The target was the LtfC/p132/Gp6 beta-sandwich domain-containing protein.

Target sequence: MDYTDIGAPQQRIRIWLKRGSPLRFALSPVTLPAGATVTLEAGARSFPATVTADSVSWRIEPADADLIPDRAVVRIRCMFLDDPTTVEPWLKGVVARDD

Starting nanobody, numbered sequentially along the chain: QVQLQESGGGLVQAGGSLRLSCAASGGTSDIDAMAWFRQAPGKAREFAAGIDWDDGDTDYEDSVKGRFTISRDNAKNTMYLQMNSLKPEDTAVYYCAAQEDIDIKNLGLPQLYHYWGKGTQVTVSS

Predicted structure:
Amino acid sequence: MDYTDIGAPQQRIRIWLKRGSPLRFALSPVTLPAGATVTLEAGARSFPATVTADSVSWRIEPADADLIPDRAVVRIRCMFLDDPTTVEPWLKGVVARDD
Amino acid sequence: QVQLQESGGGLVQAGGSLRLSCAASGGTSDIDAMAWFRQAPGKAREFAAGIDWDDGDTDYEDSVKGRFTISRDNAKNTMYLQMNSLKPEDTAVYYCAAQEDIDIKNLGLPQLYHYWGKGTQVTVSS
């Protein structure tokens, strides 16, 4: 049926970027505890996801996406409302530019 | 949007072969990749084989590599899974799945597939 355990096992991704286009995608189904957040880090930049009841998604406009270098390391991580904050790595990968 | 319909499942003896088909309709110009996932009773759904819809690159789960062949027919918007040398452990419901044109790629990550068929049963008897 549906998979809800993204971080096990560790999966590698590739993100394609095109100059002038936004970076857009979603992971679903995904169910998060209340207050949990998800971020995409690419190079020195960090982008929070939009979280819904059953998905996490990103839209990163060209003004930001065009600044991510080719071969930048990508990490997607989930952070939980804990003290101290629990950080769970979900996905790791690399940017490929199609400029 | 995209609708997926599997066919070709059934009962077969160990060592036998089956060919599964998945016909895509609707907004098919948006398809970026397609894959077969399978679920045995009492087990989690697992990746079996995937194909990049643009360049035809393929990926397989280790347990089926060399026995299963995924392919496509662009004219018919149809993906196939040729399953040879079938074993009882291949018994499962096989699901067709599709990714629409998106900026992230991993053929085996089910959360990237947003369109799913209803599944077709494959049963391999010993």
């Amino acid at each position: 049926m549906d998979y809800t355990d993204i971080g096990a096992p560790q999966q590698r991704i590739r993100i394609w970027l095109k100059r002038g286009s936004p970076l857009r995608f979603a992971l679903s189904p995904v169910t998060l505890p209340a207050g949990a957040t998800v971020t995409l880090e690419a190079g020195a930049r960090s982008f929070p996801a939009t979280v819904t009841a059953d998905s996490v998604s990103w839209r990163i406009e060209p003004a930001d996406a065009d600044l991510i270098p080719d071969r930048a390391v990508v990490r997607i991580r989930c952070m939980f409302l804990d003290d101290p904050t629990t950080v769970e790595p979900w996905l790791k990968g690399v940017v490929a530019r199609d400029d | 949007q995209v609708q997926l319909q599997e066919s070709g499942g059934g009962l077969v003896q160990a060592g036998g072969s089956l060919r599964l088909s998945c016909a895509a309709s609707g907004g098919t110009s948006d398809i970026d990749a397609m894959a077969w996932f399978r679920q045995a009773p009492g087990k989690a759904r697992e990746f079996a084989a995937g194909i990049d819809w643009d360049d035809g690159d393929t990926d397989y789960e280790d347990s089926v590599k060399g026995r299963f062949t995924i392919s496509r027919d662009n004219a018919k918007n149809t993906m196939y899974l040729q399953m040879n040398s079938l074993k009882p452990e291949d018994t499962a419901v096989y699901y067709c799945a599709a990714q629409e044109d998106i900026d992230i790629k991993n053929l085996g990550l089910p959360q990237l597939y947003h369109y799913w068929g209803k599944g077709t049963q494959v049963t391999v008897s010993s």

All structures and binding effects here were computed, and none was measured.

## Candidate 1: Q111N and H114D

Both replacements fell in the binder's CDR3 loop. Gln111 lay against target Ile6, Leu27 and Ser28, and both it and His114 hydrogen-bonded to Ser28. I'd call the pair a loser for predicted binding. No reliable pose emerged, perhaps because the shorter side chains could not reach their partners.

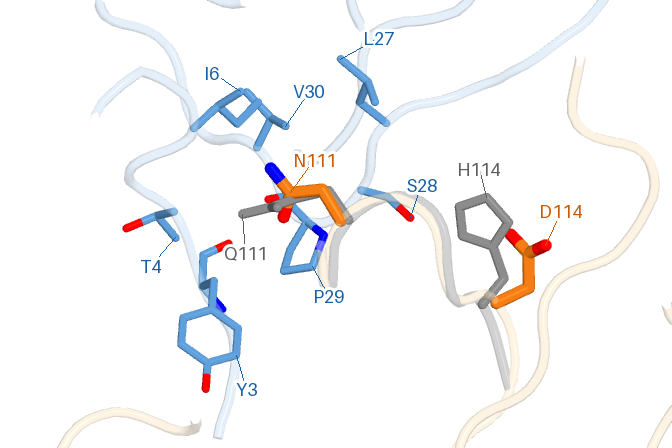
Q111N and H114D overlaid on the earlier pose near target Leu27 and Ser28, with old side chains gray, new ones orange and target residues blue. These views use one predicted model apiece and draw its polar contacts as dashes; the text goes by what most predictions agree on, which may be fewer bonds.

## Candidate 2: D103N and K105P

Binder Asp103 and Lys105 paired backbone to backbone with target Trp16 and Arg14, respectively; Asp103 also touched Leu23 and hydrogen-bonded to Arg24's backbone. The variant probably bound less strongly, by prediction. Its placement was uncertain. Proline lacks a backbone NH, so I suspect it disrupted the strand pairing, though it was not tested alone.

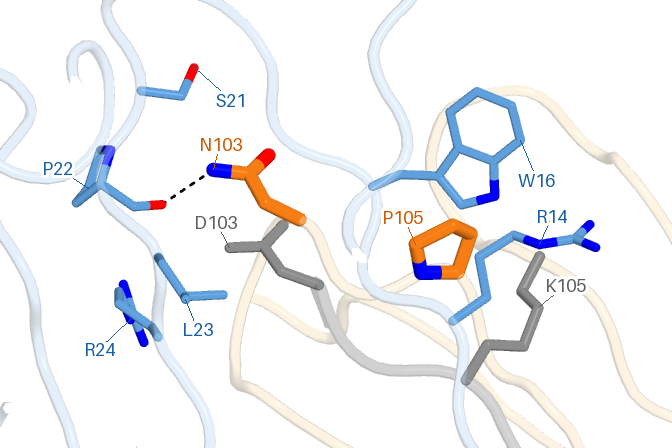
D103N and K105P near target Arg14, Trp16 and Arg24.

## Candidate 3: L112F

Binder Leu112 rested on target Leu27. Under L112F, predicted binding was worse. There was no trustworthy pose, but a rigid ring may have suited this spot less well than leucine.

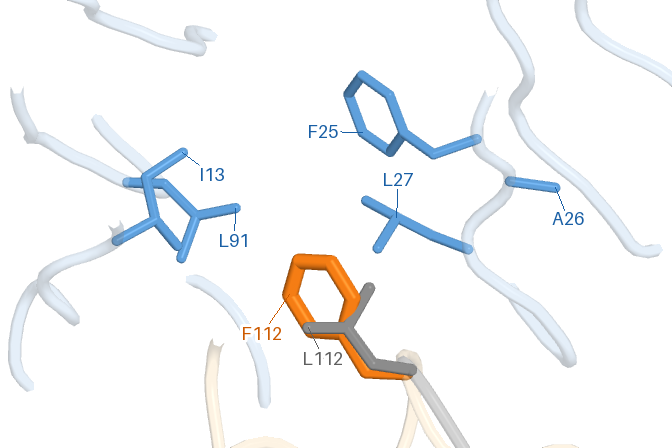
L112F near target Ile13, Leu27 and Leu91.

## Candidate 4: I102S and D103G

Binder Ile102 only grazed target Arg24, while Asp103 contacted Trp16, Leu23 and Arg24. I'd call this pair a winner for predicted binding, and it became the current lead. Ser102 settled against target Phe25, and Gly103 kept only the backbone bond to Trp16. Smaller residues may have let the loop seat better, though neither could be credited separately.

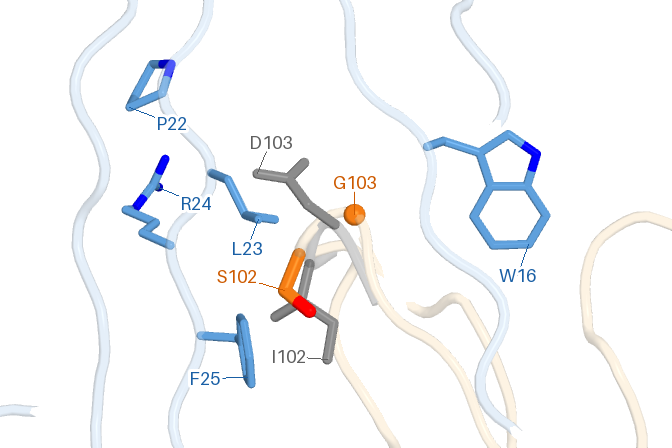
I102S and D103G near target Trp16, Arg24 and Phe25.

## Candidate 5: D52R and Y113I

In the current lead, CDR2 residue Asp52 formed a salt bridge with target Arg14, and Tyr113 brushed target Ser28. The variant was predicted to bind far less strongly. It found no convincing pose. Turning an attraction to Arg14 into a repulsion was the likeliest cause, although Y113I may have contributed.

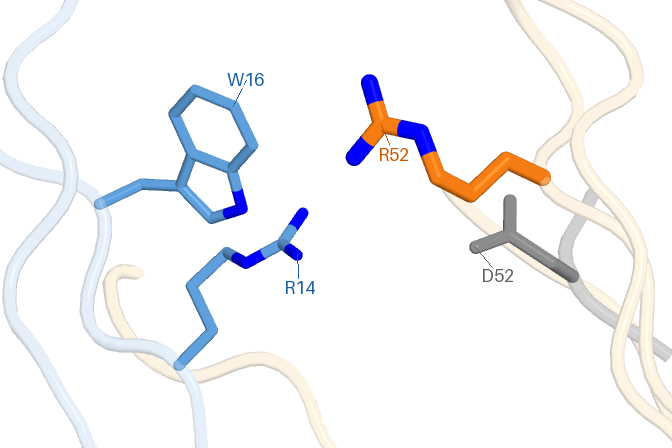
D52R near target Arg14 and Trp16.

## Candidate 6: K105Y and L112G

Binder Lys105 lay on target Trp16 and paired with Arg14's backbone, close to its like charge; Leu112 covered target Leu27. Under these replacements, computed binding was much worse. The pose was unresolved. Glycine's lack of a hydrophobic side chain plausibly outweighed any relief from charge repulsion.

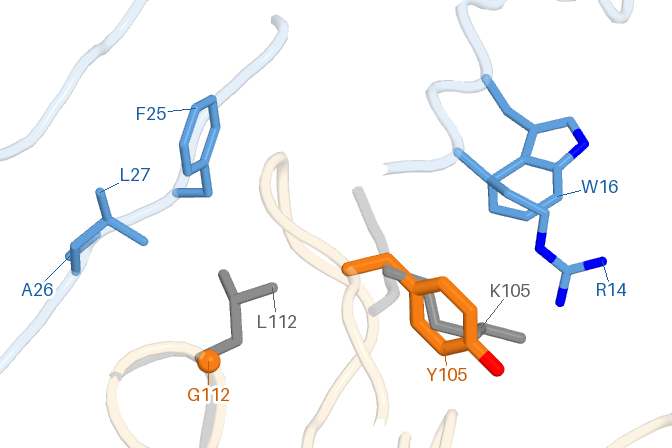
K105Y and L112G overlaid on the earlier pose near target Arg14, Trp16 and Leu27.

## Candidate 7: P110S and Y113W

Binder Pro110 touched target Met1, and Tyr113 barely reached target Ser28. I'd call the pair a heavy loser for predicted binding. No dependable pose remained, and such peripheral contacts did not explain the drop. Both failing pairs that altered Tyr113 left me wondering whether it supported the loop.

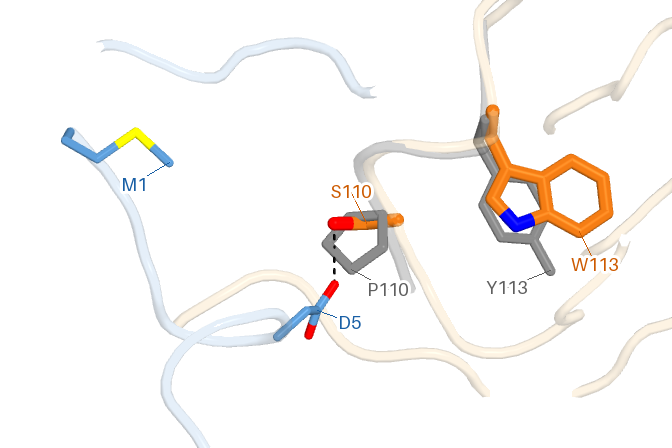
P110S and Y113W near target Met1 and Asp5.

## Candidate 8: G103R and G108Y

Binder Gly103 held the backbone bond to target Trp16, and Gly108 skimmed target Gln11. The variant probably bound less strongly, according to the prediction. Arg103 kept that bond and packed against Trp16 and Leu23, while Tyr108 still hardly touched Gln11. Binder Asn106 gained contact with target Ile13, but His114 lost its hydrogen bond to target Ala26's backbone. The added bulk may have shifted the loop unfavorably.

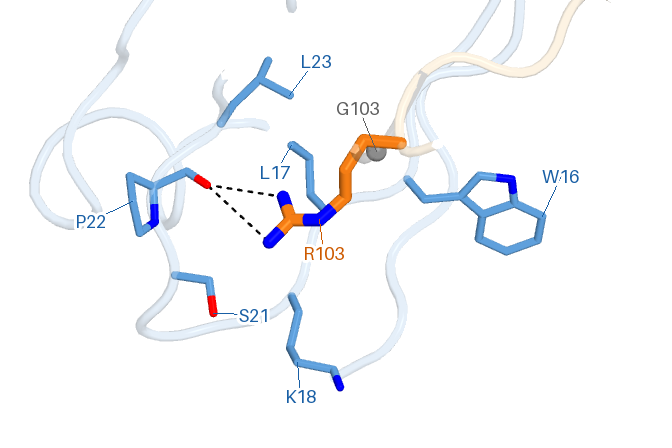
G103R near target Trp16 and Leu23.

## Candidate 9: D55E and L112I

Asp55, in the binder's CDR2, scarcely contacted target Arg14, and Leu112 sat on target Leu27. Under these replacements, predicted binding was far worse. The complex could not be placed confidently. Both changes were conservative, but isoleucine branches nearer the backbone, so position 112 may have depended on leucine's particular shape.

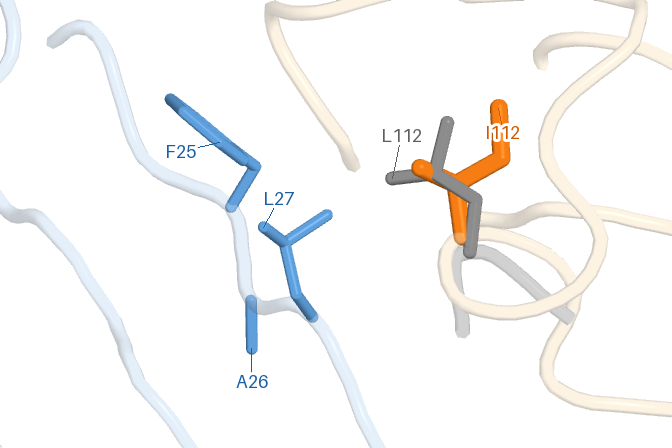
L112I near target Phe25, Ala26 and Leu27.

## Candidate 10: G103F and I104L

Binder Gly103 paired with target Trp16, and Ile104 nestled against target Ile13 and Phe25. I'd call this a major loser for computed binding. No firm pose resulted. Phenylalanine may have crowded the strand, or leucine may have lacked the beta-branching that favors an extended backbone.

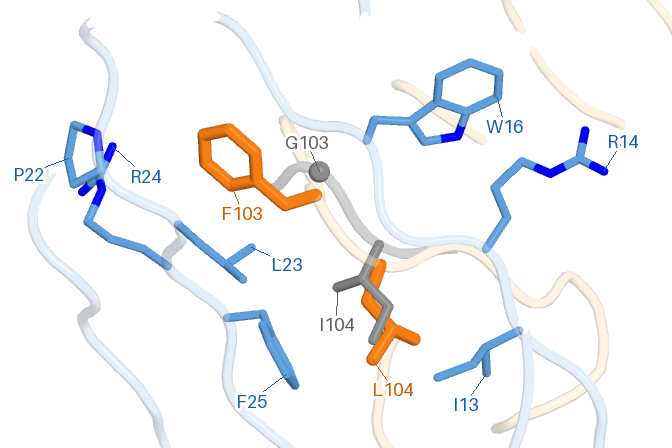
G103F and I104L near target Ile13, Trp16 and Phe25.

## Candidate 11: L109A

Binder Leu109 packed against target Ile6 and Leu91. The L109A variant was predicted to bind far less strongly. It had no reliable pose. As a lone replacement, it implicated this side chain directly: a methyl group was presumably too small to cover the hydrophobic patch.

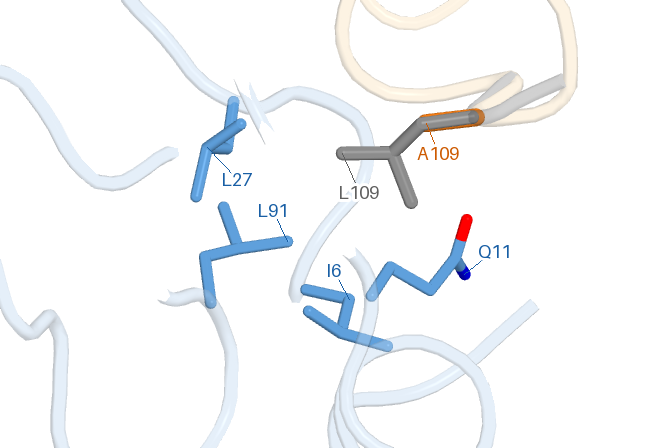
L109A overlaid on the earlier pose near target Ile6 and Leu91.

## Candidate 12: I104M and L109V

Binder Ile104 contacted target Ile13 and Phe25, and Leu109 contacted Ile6 and Leu91. Under this pair, modelled binding was much worse. The pose was again uncertain. Hydrophobicity alone seemed insufficient: valine shortened position 109, and methionine made 104 longer and more flexible.

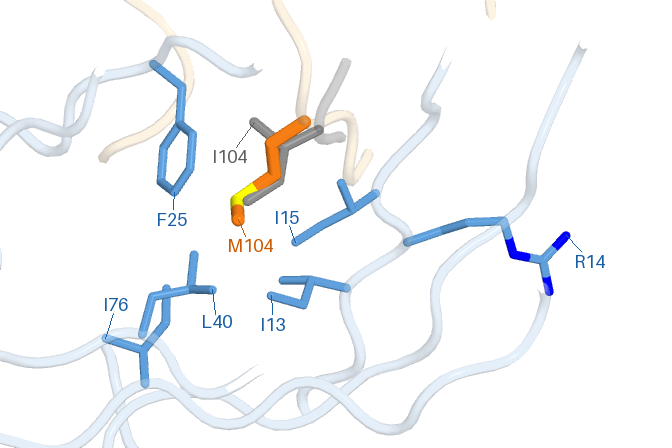
I104M near target Ile13, Ile15 and Phe25.

## Candidate 13: G103E and N106K

Binder Gly103 and Asn106 hydrogen-bonded to the backbones of target Trp16 and Arg12, respectively. I'd call the pair a severe loser for predicted binding. No credible pose appeared. Lysine may have lost asparagine's bond while bringing positive charge toward an arginine-bearing strand, though glutamate could also have been responsible.

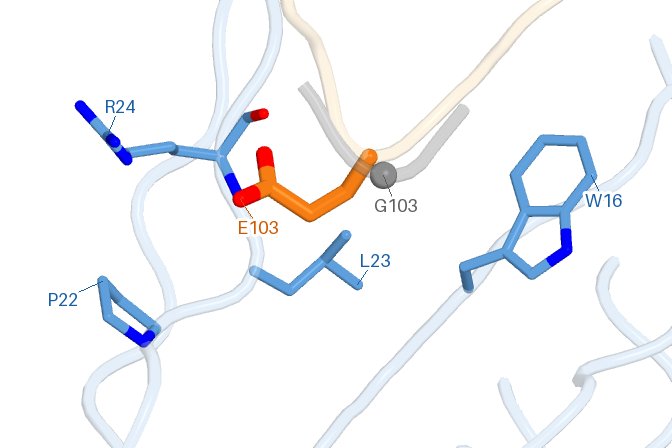
G103E near target Trp16, Leu23 and Arg24.

## Candidate 14: I104R and L112Q

Binder Ile104 and Leu112 together covered target Ile13, Phe25 and Leu27. The variant probably bound far less strongly, by computation. It lacked a dependable pose, as might be expected when charged or polar groups must shed water to face a nonpolar surface.

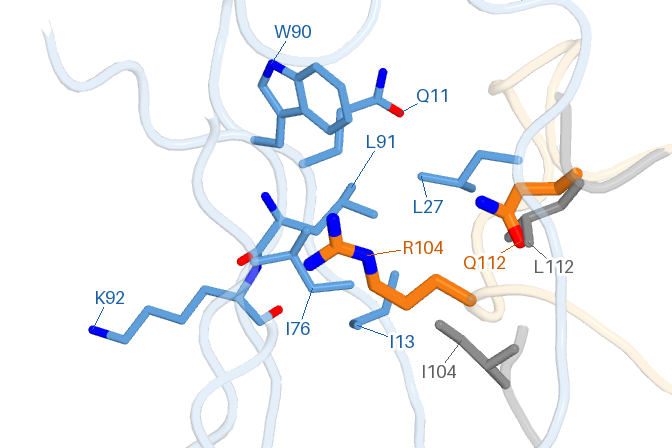
I104R and L112Q overlaid on the earlier pose near target Ile13, Leu27 and Leu91.

## Candidate 15: L112F

This replacement returned, now alongside Ser102 and Gly103, with Leu112 still on target Leu27. Under L112F, predicted binding was worse. This time there was a pose, with the ring touching target Ile13, Leu27 and Leu91. Binder Asp57 also gained a salt bridge to target Arg14, and Leu109 reached target Gln11. These extra contacts did not explain the loss; the ring may have carried a cost in strain.

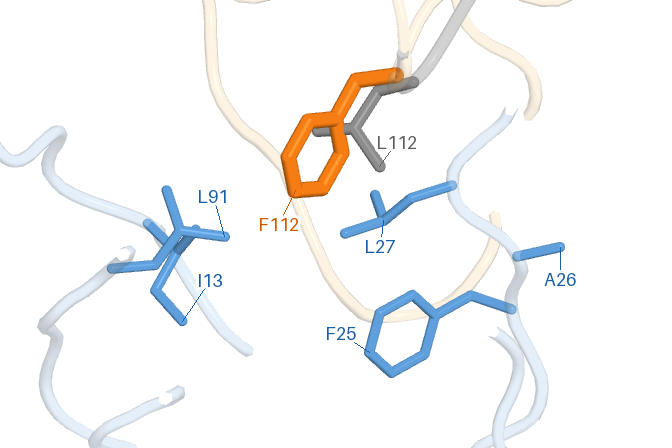
L112F among target Ile13, Leu27 and Leu91.

## Candidate 16: G103N and I104V

Binder Gly103 offered only its backbone bond to target Trp16, while Ile104 lay on Ile13 and Phe25. I'd call the pair a winner for predicted binding, and it became the current lead.

Asn103 hydrogen-bonded to the backbones of target Trp16 and Arg24 through both its main chain and side chain, and touched Leu23. Val104 kept isoleucine's partners and added target Ile15. Binder Asp101 gained a salt bridge and a backbone hydrogen bond with Arg24, although Leu109 left target Ile6. A compact amide beside a smaller beta-branched residue probably let the loop knit into both target strands, but their contributions were not separated.

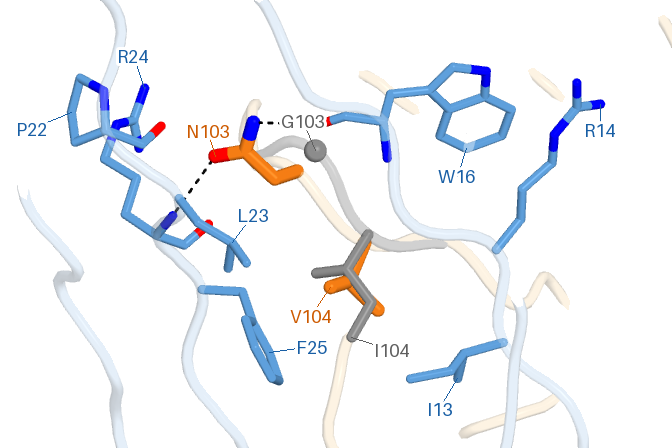
G103N and I104V near target Ile13, Trp16, Arg24 and Phe25.

## Candidate 17: S102W

In the current lead, Ser102 rested on target Phe25. The S102W variant was predicted to bind about as strongly, so serine stayed. Tryptophan added contact with target Ala26, but binder Asp101 lost both interactions with Arg24, and Lys105 neared the like-charged target Arg14. The gains and losses apparently cancelled.

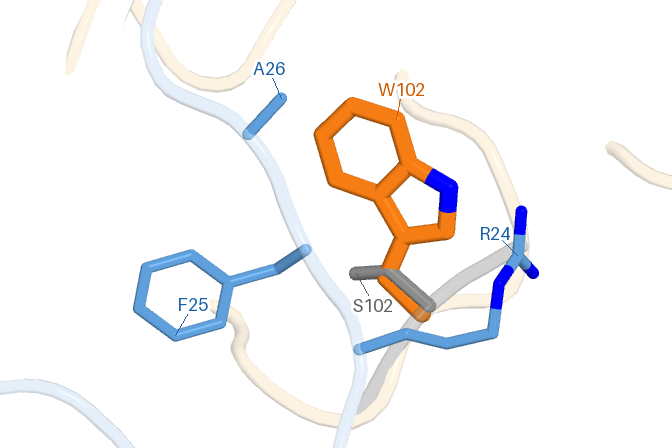
S102W near target Arg24, Phe25 and Ala26.

## Candidate 18: P110L

Binder Pro110 now only grazed target Ser28. Under P110L, predicted binding was better, and the replacement was kept. Leu110 just brushed target Ser28 and Pro29, while Val104 lost contact with Ile15. The contacts did not account for the gain, though removing proline's backbone constraint may have helped.

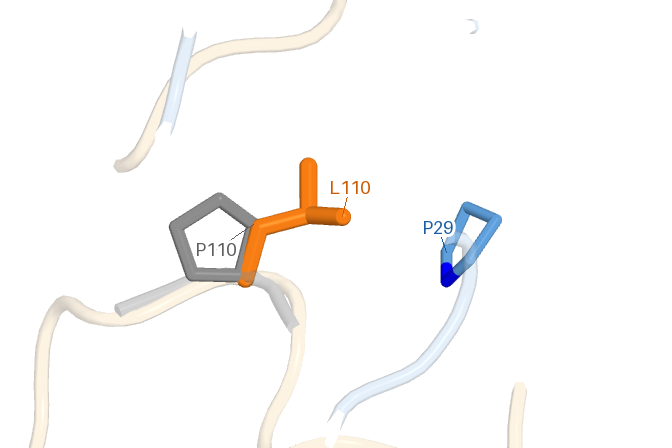
P110L near target Pro29.

## What the target wants

Candidate 18 was the best overall, carrying I102S, D103N, I104V and P110L. It had a confidently modelled interface and was predicted to bind far better than the start.

Final sequence: QVQLQESGGGLVQAGGSLRLSCAASGGTSDIDAMAWFRQAPGKAREFAAGIDWDDGDTDYEDSVKGRFTISRDNAKNTMYLQMNSLKPEDTAVYYCAAQEDSNVKNLGLLQLYHYWGKGTQVTVSS

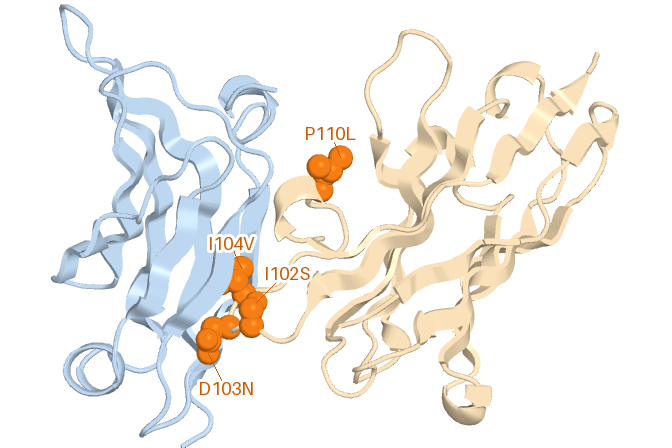
The final complex, with the target pale blue, the binder pale orange and side chains that differ from the start as orange spheres.

The predictions favored a CDR3 that ran along the target's strands, with binder Asn103, Lys105 and Asn106 bonding to the backbones of target Trp16, Arg14 and Arg12. Asn103 also bridged to target Arg24, which acidic Asp101 engaged as well. At the loop's other end, Gln111 and His114 held target Ser28.

Between these polar anchors, the predictions favored closely fitted aliphatic side chains: a beta-branched residue at binder 104 against target Ile13 and Phe25, leucine at 109 against Leu91, and leucine at 112 against Leu27. Position 102 tolerated serine or tryptophan, and leucine outperformed proline at 110.

They disfavored shrinking Leu109 or putting phenylalanine at 112. On the weaker evidence of paired replacements, I would also avoid other changes at 112, long or bulky residues at 103, polar groups at 104, proline at 105 and positive charge at 52, opposite target Arg14.